# Nanobody design against ribonuclease Z from Lutibacter sp.

Target sequence: MKITKTDNYLLIKPNGGSITEFVEKLIKEEKLIKENNLILDISEKFNTDFLNLNVFLPLNKQHKQNGTSFVIIFNNAFEEDLLDELDIVPTLTEAIDIIEMDNISRDLGF

Starting nanobody, numbered sequentially along the chain: EVQLQESGGGLVQAGGSLRLSCAASGRTSGIYMYGWFRQAPGKEREFVAEIKWSSSNTYYADSVKGRFTISRDNAKNTVYLQMNSLKPEDTAVYYCAALVKGDPASVYWGQGTQVTVSS

Backbone model:
């Protein structure tokens, strides 16, 4: 997986293997993931008709517990029920906007 | 400007249920998220629940998980807090808050509604 670190978030892209293998690698990097806002750009590598994004729910819960943001860039079909739990957006610009608003909300006591 | 008005507070016996409402008016199109907070006498205000506008993503304080549910009705510009299995420890003034996009971003607070849970 390819990791780009910024002052405000980690941008992570898969570079091979299955989605399950990708999630396992993310979980193994738990200290890095827990301490940072995270943007997963999976739009290009796993661009199928329907991708099971439920695999990301454990990571999302971990970020909620740590007070960091977890955002997925994905622009193909998925279960709409996941929008009750996950921040899924079609572009990097929208993902960055979510990170910035979440940081503001935390600073204001949300 | 956004105005928030809470309602639905009152006296309820332990184990009972109560539904709070928060009606938003004014320039509501910029709202990013709503929150419910509470403050018991002599204590600091604490977070209860939040809901994002765009993703419907919700989050709860550990003390209320499984008992409280935040929801919204976009047509009415209203956010709800369904409180089940109420305990005396839930007694507090409950405040609705809205975080509004802007430069700078702004937070708006309601006046609060009293919830009293008797044993």
């Amino acid at each position: 997986m390819k990791i780009t670190k910024t002052d405000n978030y980690l941008l992570i892209k898969p570079n091979g293997g299955s989605i399950t293998e990708f999630v396992e690698k993310l979980i193994k990097e738990e200290k890095l993931i827990k301490e940072n806002n995270l943007i997963l750009d999976i739009s290009e590598k796993f661009n199928t008709d329907f991708l099971n994004l439920n695999v990301f729910l454990p990571l999302n819960k971990q970020h909620k517990q740590n007070g960091t943001s977890f955002v997925i860039i994905f622009n193909n079909a998925f279960e709409e029920d996941l929008l009750d739990e996950l921040d899924i957006v079609p572009t990097l610009t929208e993902a960055i906007d979510i990170i910035e608003m979440d940081n503001i909300s935390r600073d204001l006591g949300f | 400007e956004v105005q928030l008005q809470e309602s639905g507070g009152g006296l309820v016996q332990a184990g009972g249920s109560l539904r709070l409402s928060c009606a938003a008016s004014g320039r509501t199109s910029g709202i990013y998220m709503y929150g419910w907070f509470r403050q018991a006498p002599g204590k600091e205000r604490e977070f209860v629940a939040e809901i994002k506008w765009s993703s419907s993503n919700t989050y709860y304080a550990d003390s209320v998980k499984g008992r409280f549910t935040i929801s919204r009705d976009n047509a009415k510009n209203t956010v709800y807090l369904q409180m089940n299995s109420l305990k005396p420890e839930d007694t507090a003034v409950y405040y609705c808050a809205a975080l509004v996009k802007g430069d700078p971003a702004s937070v708006y607070w309601g006046q609060g509604t009293q919830v009293t849970v008797s044993s």

All structures and binding effects here are computed predictions that experiments would have to confirm.

## The CDR1 and CDR2 loops

Q: What does W53V, in CDR2, do to the starting design?

A: The candidate ranks worse, so the starting design remains the parent, the best design so far. Binder Trp53 has no lasting target contact, yet with valine the complex cannot be modelled reliably. The contacts do not explain this.

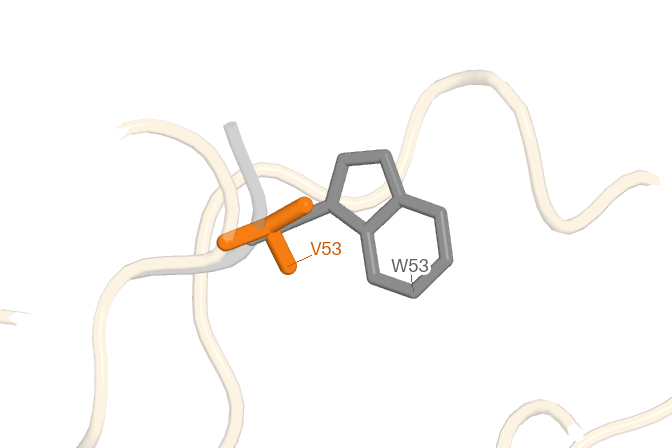
W53V, with the old side chain gray and the new one orange; target residues, blue in the close-ups, are too distant to appear here. Only one of the repeated predictions is pictured each time, with dashes for its possible hydrogen bonds; the description keeps to bonds found in a majority of the models.

Q: How does M33K/S55T fare?

A: Predicted binding is improved, and this candidate becomes the parent. In CDR1, Met33 rests against target Ser105 and Phe110. Lys33 keeps the Phe110 contact while hydrogen bonding to Ser105 and the Phe110 backbone, using both its carbon chain and its polar tip. In CDR2, Thr55 retains serine's hydrogen bond to target Asp87 and also nestles against it.

These gains plausibly outweigh two costs: framework Phe37 and Phe47 lose contacts with target Gly109 and Phe110, respectively, and binder Lys52 approaches the like charge of target Lys64. Neither swap can be credited alone.

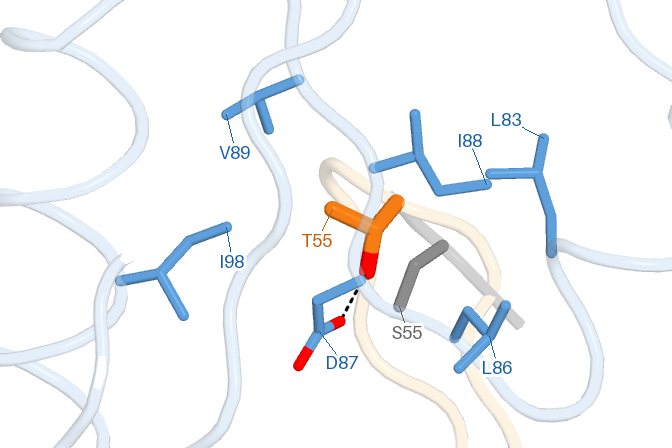
S55T with nearby target residues, including Leu86, Asp87 and Ile88.

Q: What happens with T55N/N57M, both in CDR2?

A: It ranks far worse than the parent. Asn55 still hydrogen bonds to target Asp87 and touches Leu83, but loses threonine's snug fit against Asp87. Met57 spreads over target Lys64, Glu85, Leu86 and Asp87, giving up Asn57's hydrogen bond to the Glu85 backbone. A greasy side chain may suit this charged patch poorly, though either swap could be responsible.

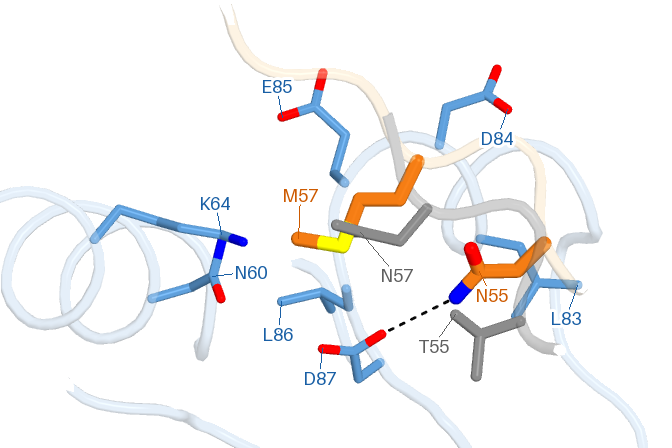
T55N/N57M beside target Lys64 and the stretch from Leu83 to Asp87.

## Target Phe110 and the neighboring helices

Q: What comes of G35F/E50L/S56N/V107L, spread over all three CDRs?

A: Predicted binding is sharply reduced. In the parent, Gly35 and Glu50 graze target Phe110, Ser56 brushes Leu83 and Asp84, and Val107 sits against Leu108 and Phe110. The candidate has no dependable placement on the target. Extra bulk around Phe110 might cause crowding, but no swap is isolated.

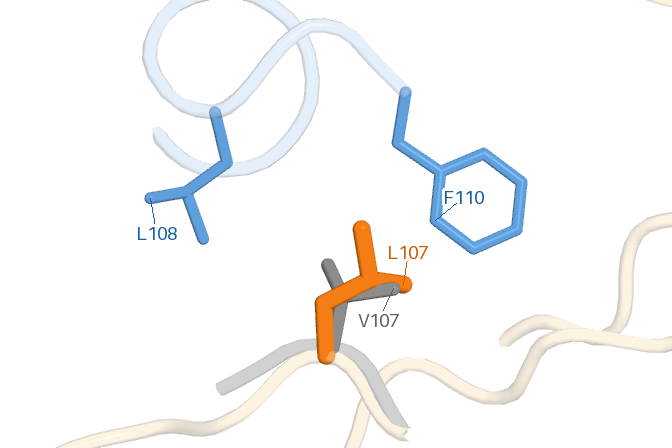
V107L laid onto the parent's pose, with target Leu108 and Phe110.

Q: What is the effect of S54L in CDR2?

A: Predicted binding is essentially unchanged, and the parent stays. Ser54 makes no steady target contact, and the longer leucine only skims target Glu94, apparently too lightly to matter.

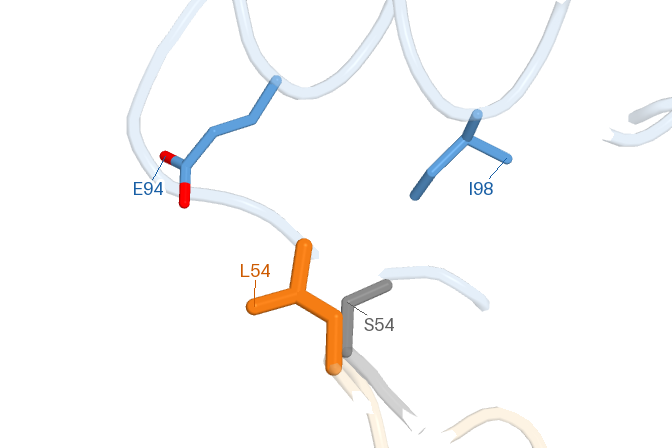
S54L near target Glu94 and Ile98.

Q: How does Y32R/S54I/A105P/V107A compare?

A: This candidate ranks far worse, and its binding mode is uncertain. It replaces CDR1 Tyr32, which lies against target Met101 and hydrogen bonds to Asp102, and shortens Val107 beside target Leu108 and Phe110. Ser54 has no steady contact to lose, while Ala105 lightly touches target Ile104 and Leu108. Lost hydrophobic contact or a proline-constrained CDR3 could each contribute.

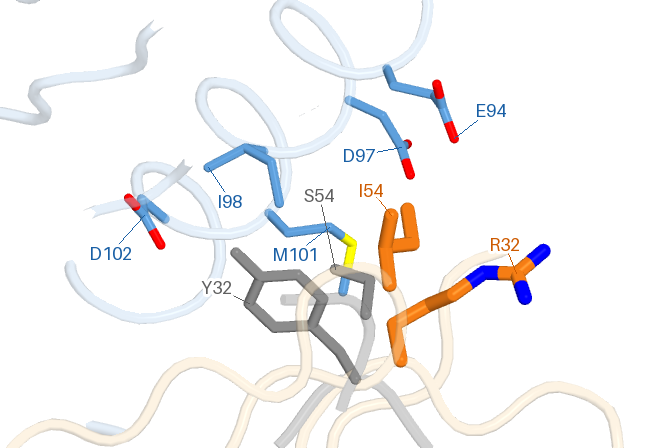
Y32R and S54I near target Glu94, Ile98, Met101 and Asp102.

Q: What does L99E do in CDR3?

A: Predicted binding falls steeply. Binder Leu99 fits among target Met101, Ser105 and Phe110, and with glutamate there the model finds no convincing complex. Burying a charge in this largely nonpolar site is probably costly.

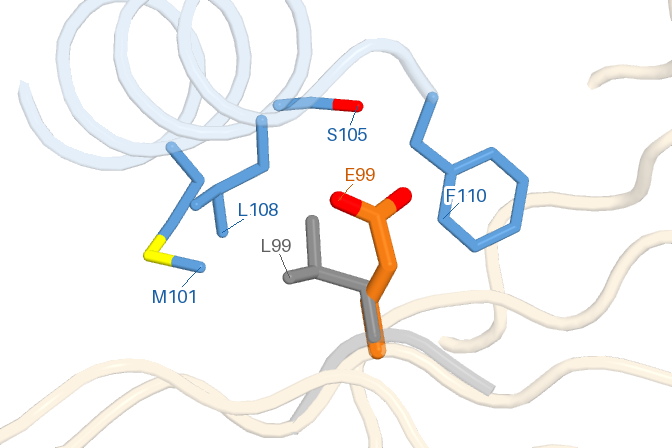
L99E laid onto the parent's pose, with target Met101, Ser105, Leu108 and Phe110.

Q: And K33L, in CDR1?

A: It ranks worse. Leucine keeps the contact with target Phe110 but cannot make lysine's hydrogen bonds to Ser105 and the Phe110 backbone. Elsewhere, binder Phe47, Asn57 and Ala105 gain contacts with target Phe110, Glu85 and Ile104, respectively, and the like-charge approach to target Lys64 disappears. Since these do not compensate, lysine's hydrogen bonds appear valuable.

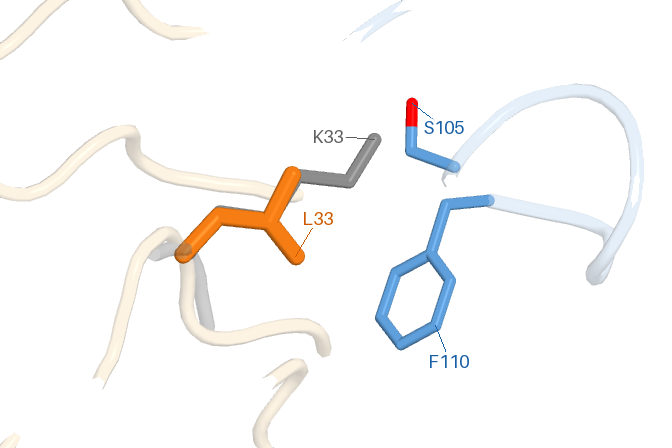
K33L beside target Ser105 and Phe110.

Q: How does L99Y turn out?

A: Predicted binding is greatly reduced, and the nanobody cannot be positioned with confidence. Tyrosine is uncharged but larger and more rigid than leucine. Together with L99E, this suggests that the space between target Met101, Ser105 and Phe110 selects for shape as well as nonpolar character.

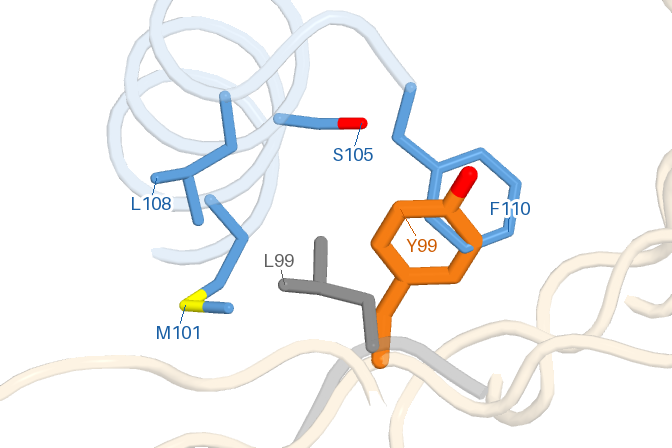
L99Y laid onto the parent's pose, among target Met101, Ser105, Leu108 and Phe110.

Q: What does V107A do by itself?

A: The candidate ranks far worse. In CDR3, alanine still reaches target Phe110 but loses valine's contact with Leu108. Binder Asn57 gains a hydrogen bond to the target Leu83 backbone and Ala105 settles against target Ile104, without making up the difference. Valine's two methyl groups probably fill an important hydrophobic gap.

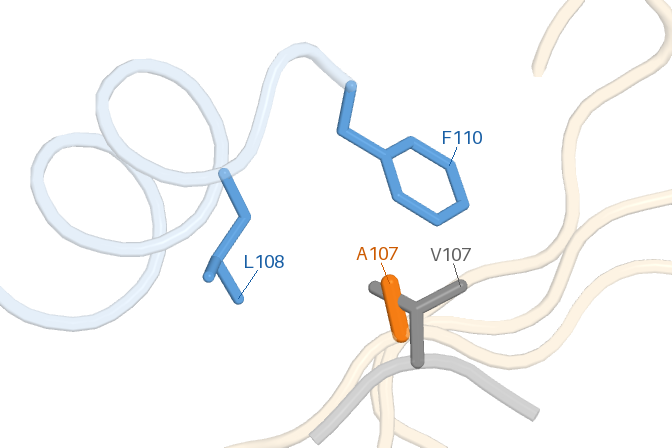
V107A next to target Leu108 and Phe110.

## Across the binding face

Q: Where does K33R/T55I/L99I/K101N stand?

A: It ranks far worse than the parent. Arg33 forms a salt bridge with target Asp102 and keeps the Ser105 hydrogen bond and Phe110 contact, but loses the bond to the Phe110 backbone. Ile55, lacking a hydroxyl, lets go of target Asp87. Ile99 retains only Phe110 of leucine's three partners. Asn101 loses Lys101's salt bridge to target Asp97 and only grazes Met101. The new salt bridge and an added contact between binder Ala105 and target Ile104 seem unable to offset so many losses.

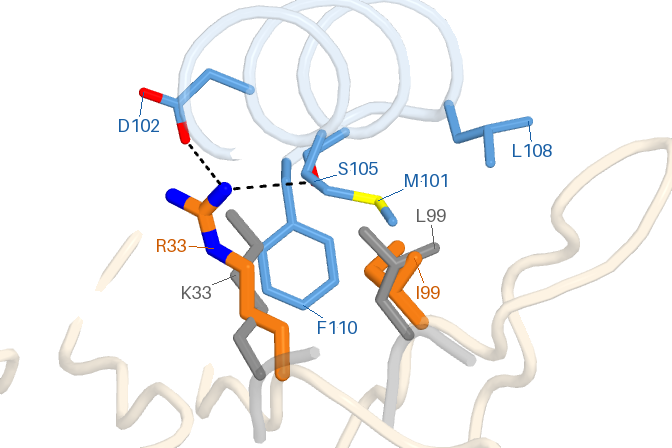
K33R and L99I with target Met101, Asp102, Ser105 and Phe110.

Q: What about Y32F/K33L/N57S/G102L?

A: Predicted binding drops a long way. Phe32 trades the hydrogen bond to target Asp102 for contact with Ile98, while keeping Met101. Ser57 hydrogen bonds to target Asp87 instead of the Glu85 backbone, and binder position 102 has no stable contact as glycine or leucine. Leu33 again loses lysine's hydrogen bonds. That swap is unfavorable alone and probably contributes, so the result says little about the others individually.

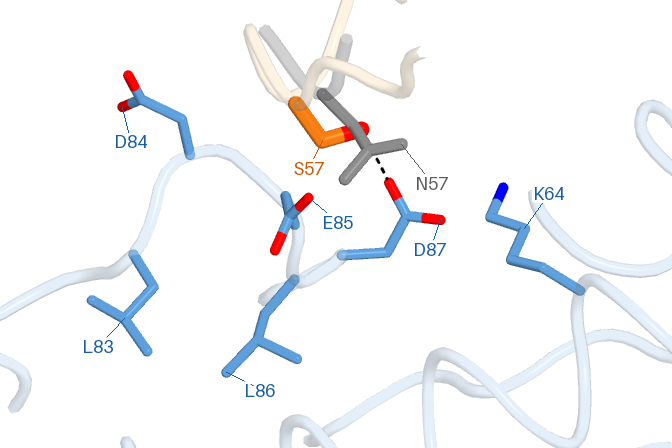
N57S near target Lys64, Glu85, Leu86 and Asp87.

Q: How does Y32V/Y34F/T55S/N57Q perform?

A: It ranks worse. Val32 hardly reaches target Met101 and cannot hydrogen bond to Asp102, while Phe34, like tyrosine, just brushes target Phe110. Ser55 keeps the hydrogen bond to target Asp87 without threonine's close fit. Gln57 preserves the bond to the target Glu85 backbone and lies along Glu85, Leu86 and Asp87. Thinner contact at positions 32 and 55 is a plausible cause.

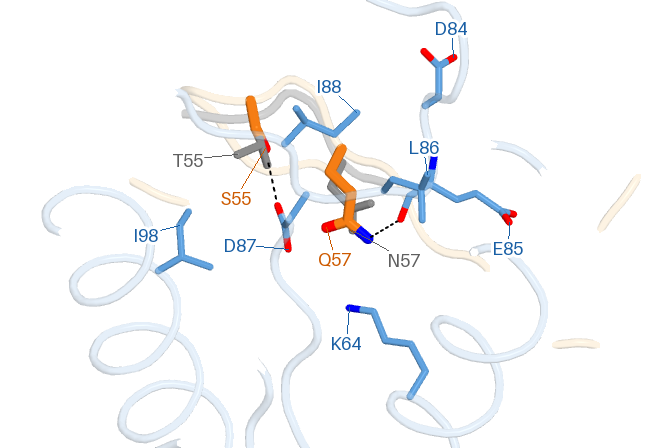
T55S and N57Q beside target Glu85, Leu86 and Asp87.

Q: What follows from Y32E/K33R/Y34F/L99Y?

A: Predicted binding is much reduced, with no trustworthy model of the complex. L99Y has this effect alone and may be enough to explain it. Glu32 also puts a negative charge where tyrosine meets target Met101 and the acidic Asp102. The effects of Arg33 and Phe34, near target Phe110, cannot be separated out.

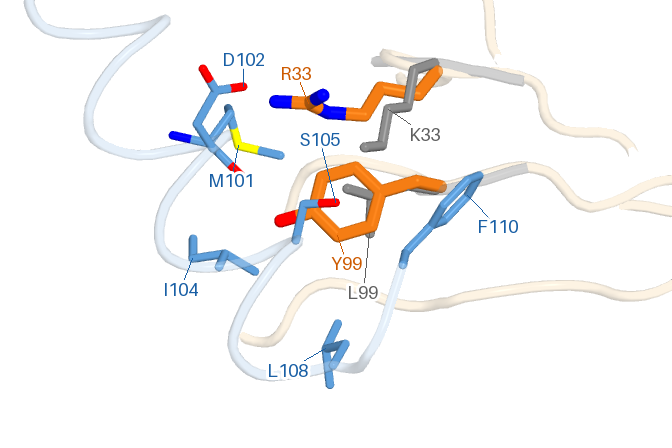
K33R and L99Y laid onto the parent's pose, with target Met101, Asp102, Ser105 and Phe110.

Q: What is the result of K33R/Y34D/S56V/N57F?

A: The candidate ranks far worse, and its placement is unresolved. It alters the hydrogen-bonding residues Lys33 and Asn57, along with Tyr34 and Ser56, which touch the target only lightly. Aspartate at 34 might disturb the nanobody's fold, and phenylalanine at 57 might fit poorly by target Glu85 and Asp87, but neither idea is tested separately.

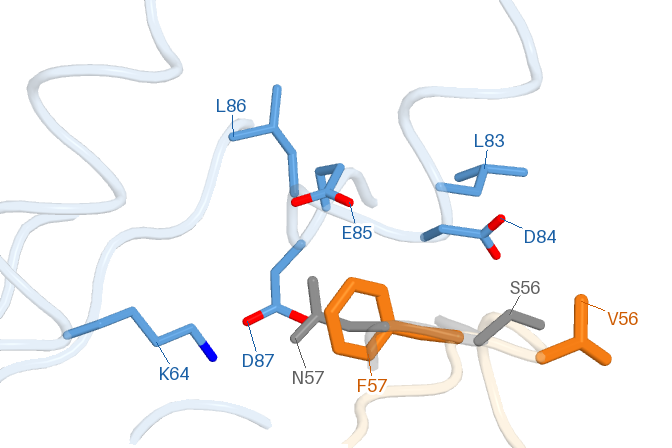
S56V and N57F near target Lys64 and the stretch from Leu83 to Asp87.

## CDR2 and its surroundings

Q: What does N57S do on its own?

A: It ranks better and becomes the parent. Asn57 hydrogen bonds to the target Glu85 backbone and leans on Asp87, whereas serine hydrogen bonds directly to Asp87. A small hydroxyl side chain seems well suited to this carboxylate. The earlier combination containing N57S evidently masked its benefit.

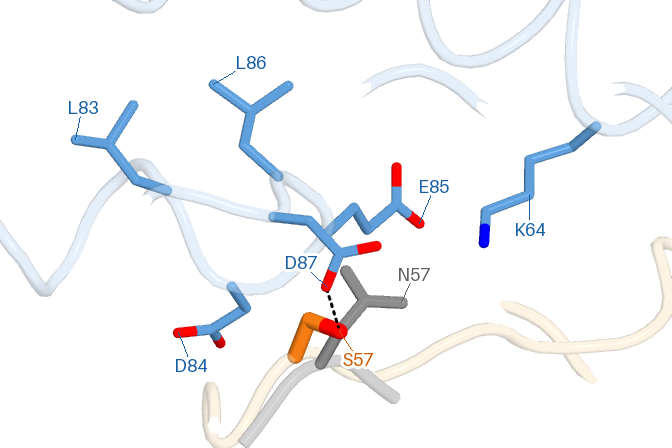
N57S alongside target Glu85, Leu86 and Asp87.

Q: How does Y32F/W53V/S54L/S106E compare with this parent?

A: Predicted binding is improved, and these swaps are carried forward. Phe32 gives up the hydrogen bond to target Asp102 but rests against both Ile98 and Met101. Leu54 now lies against target Glu94 and Ile98, where serine has no steady contact. Val53 and Glu106 make no lasting contact, and Ser106's slight touch on target Leu108 is gone.

Joint coverage of Ile98 may explain the gain, though no swap is isolated. On earlier parents, W53V alone ranks worse and S54L alone makes no clear difference, so context appears to matter.

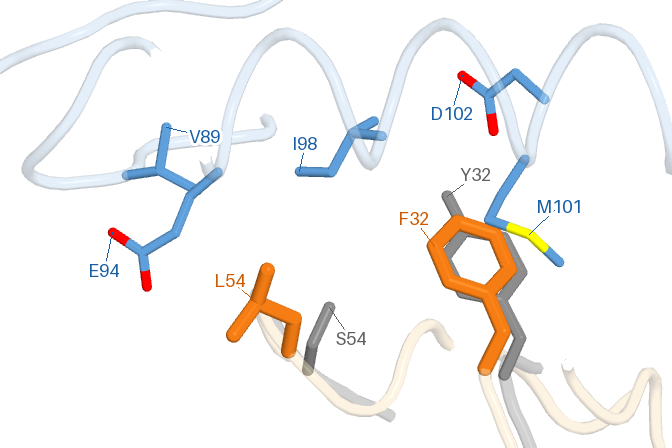
Y32F and S54L with target Glu94, Ile98, Met101 and Asp102.

Q: What does S57H do?

A: Predicted binding is reduced, so the parent stays. Histidine touches target Glu85, Leu86 and Asp87 and hydrogen bonds to the Glu85 backbone, but loses serine's hydrogen bond to Asp87. As with asparagine, that direct bond seems worth more than the alternative contacts.

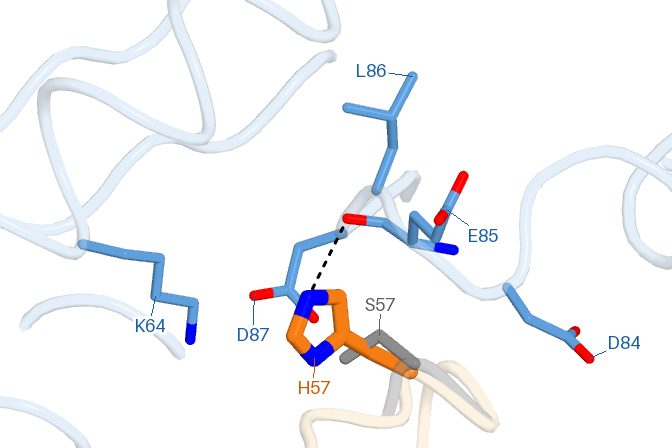
S57H beside target Glu85, Leu86 and Asp87.

## The whole interface

The best design carries Y32F/M33K/W53V/S54L/S55T/N57S/S106E. It ranks far better than the start, and its interface is predicted with confidence.

Final sequence: EVQLQESGGGLVQAGGSLRLSCAASGRTSGIFKYGWFRQAPGKEREFVAEIKVLTSSTYYADSVKGRFTISRDNAKNTVYLQMNSLKPEDTAVYYCAALVKGDPAEVYWGQGTQVTVSS

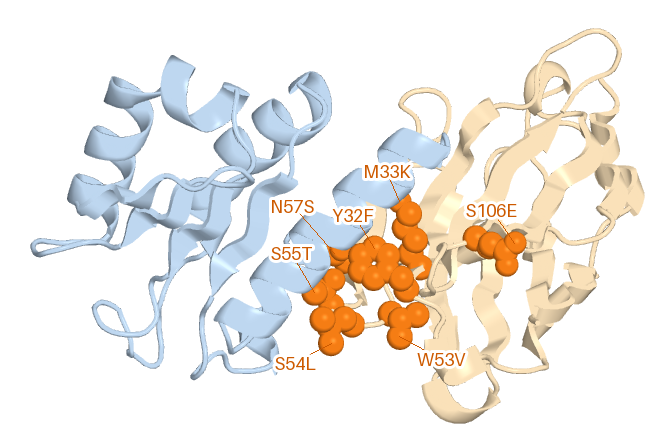
The final complex, with the target pale blue, the binder pale orange and side chains that differ from the start as orange spheres.

Around target Phe110, the predictions favor closely fitted nonpolar side chains: binder Leu99, which also meets Met101 and Ser105, and Val107, which also meets Leu108, supported by Phe37 and Ala97. Binder position 33 favors lysine, whose tip hydrogen bonds to target Ser105 and the Phe110 backbone.

At target Asp87, they favor small hydroxyl side chains, binder Thr55 and Ser57, with Ser57 having the clearest individual support. Binder Lys52 forms salt bridges to target Asp87 and Asp102, while Thr58 pairs backbones with Asp84 and Tyr59 rests on Lys64.

Along the target helix from Glu94 to Met101, the favored combination has binder Phe32 and Leu54 covering Ile98, and retains Lys101's salt bridge to target Asp97.

The predictions argue against glutamate or tyrosine at binder position 99, shrinking Val107, replacing Lys33 with leucine, and bulky side chains at 57, even when they touch more of the target.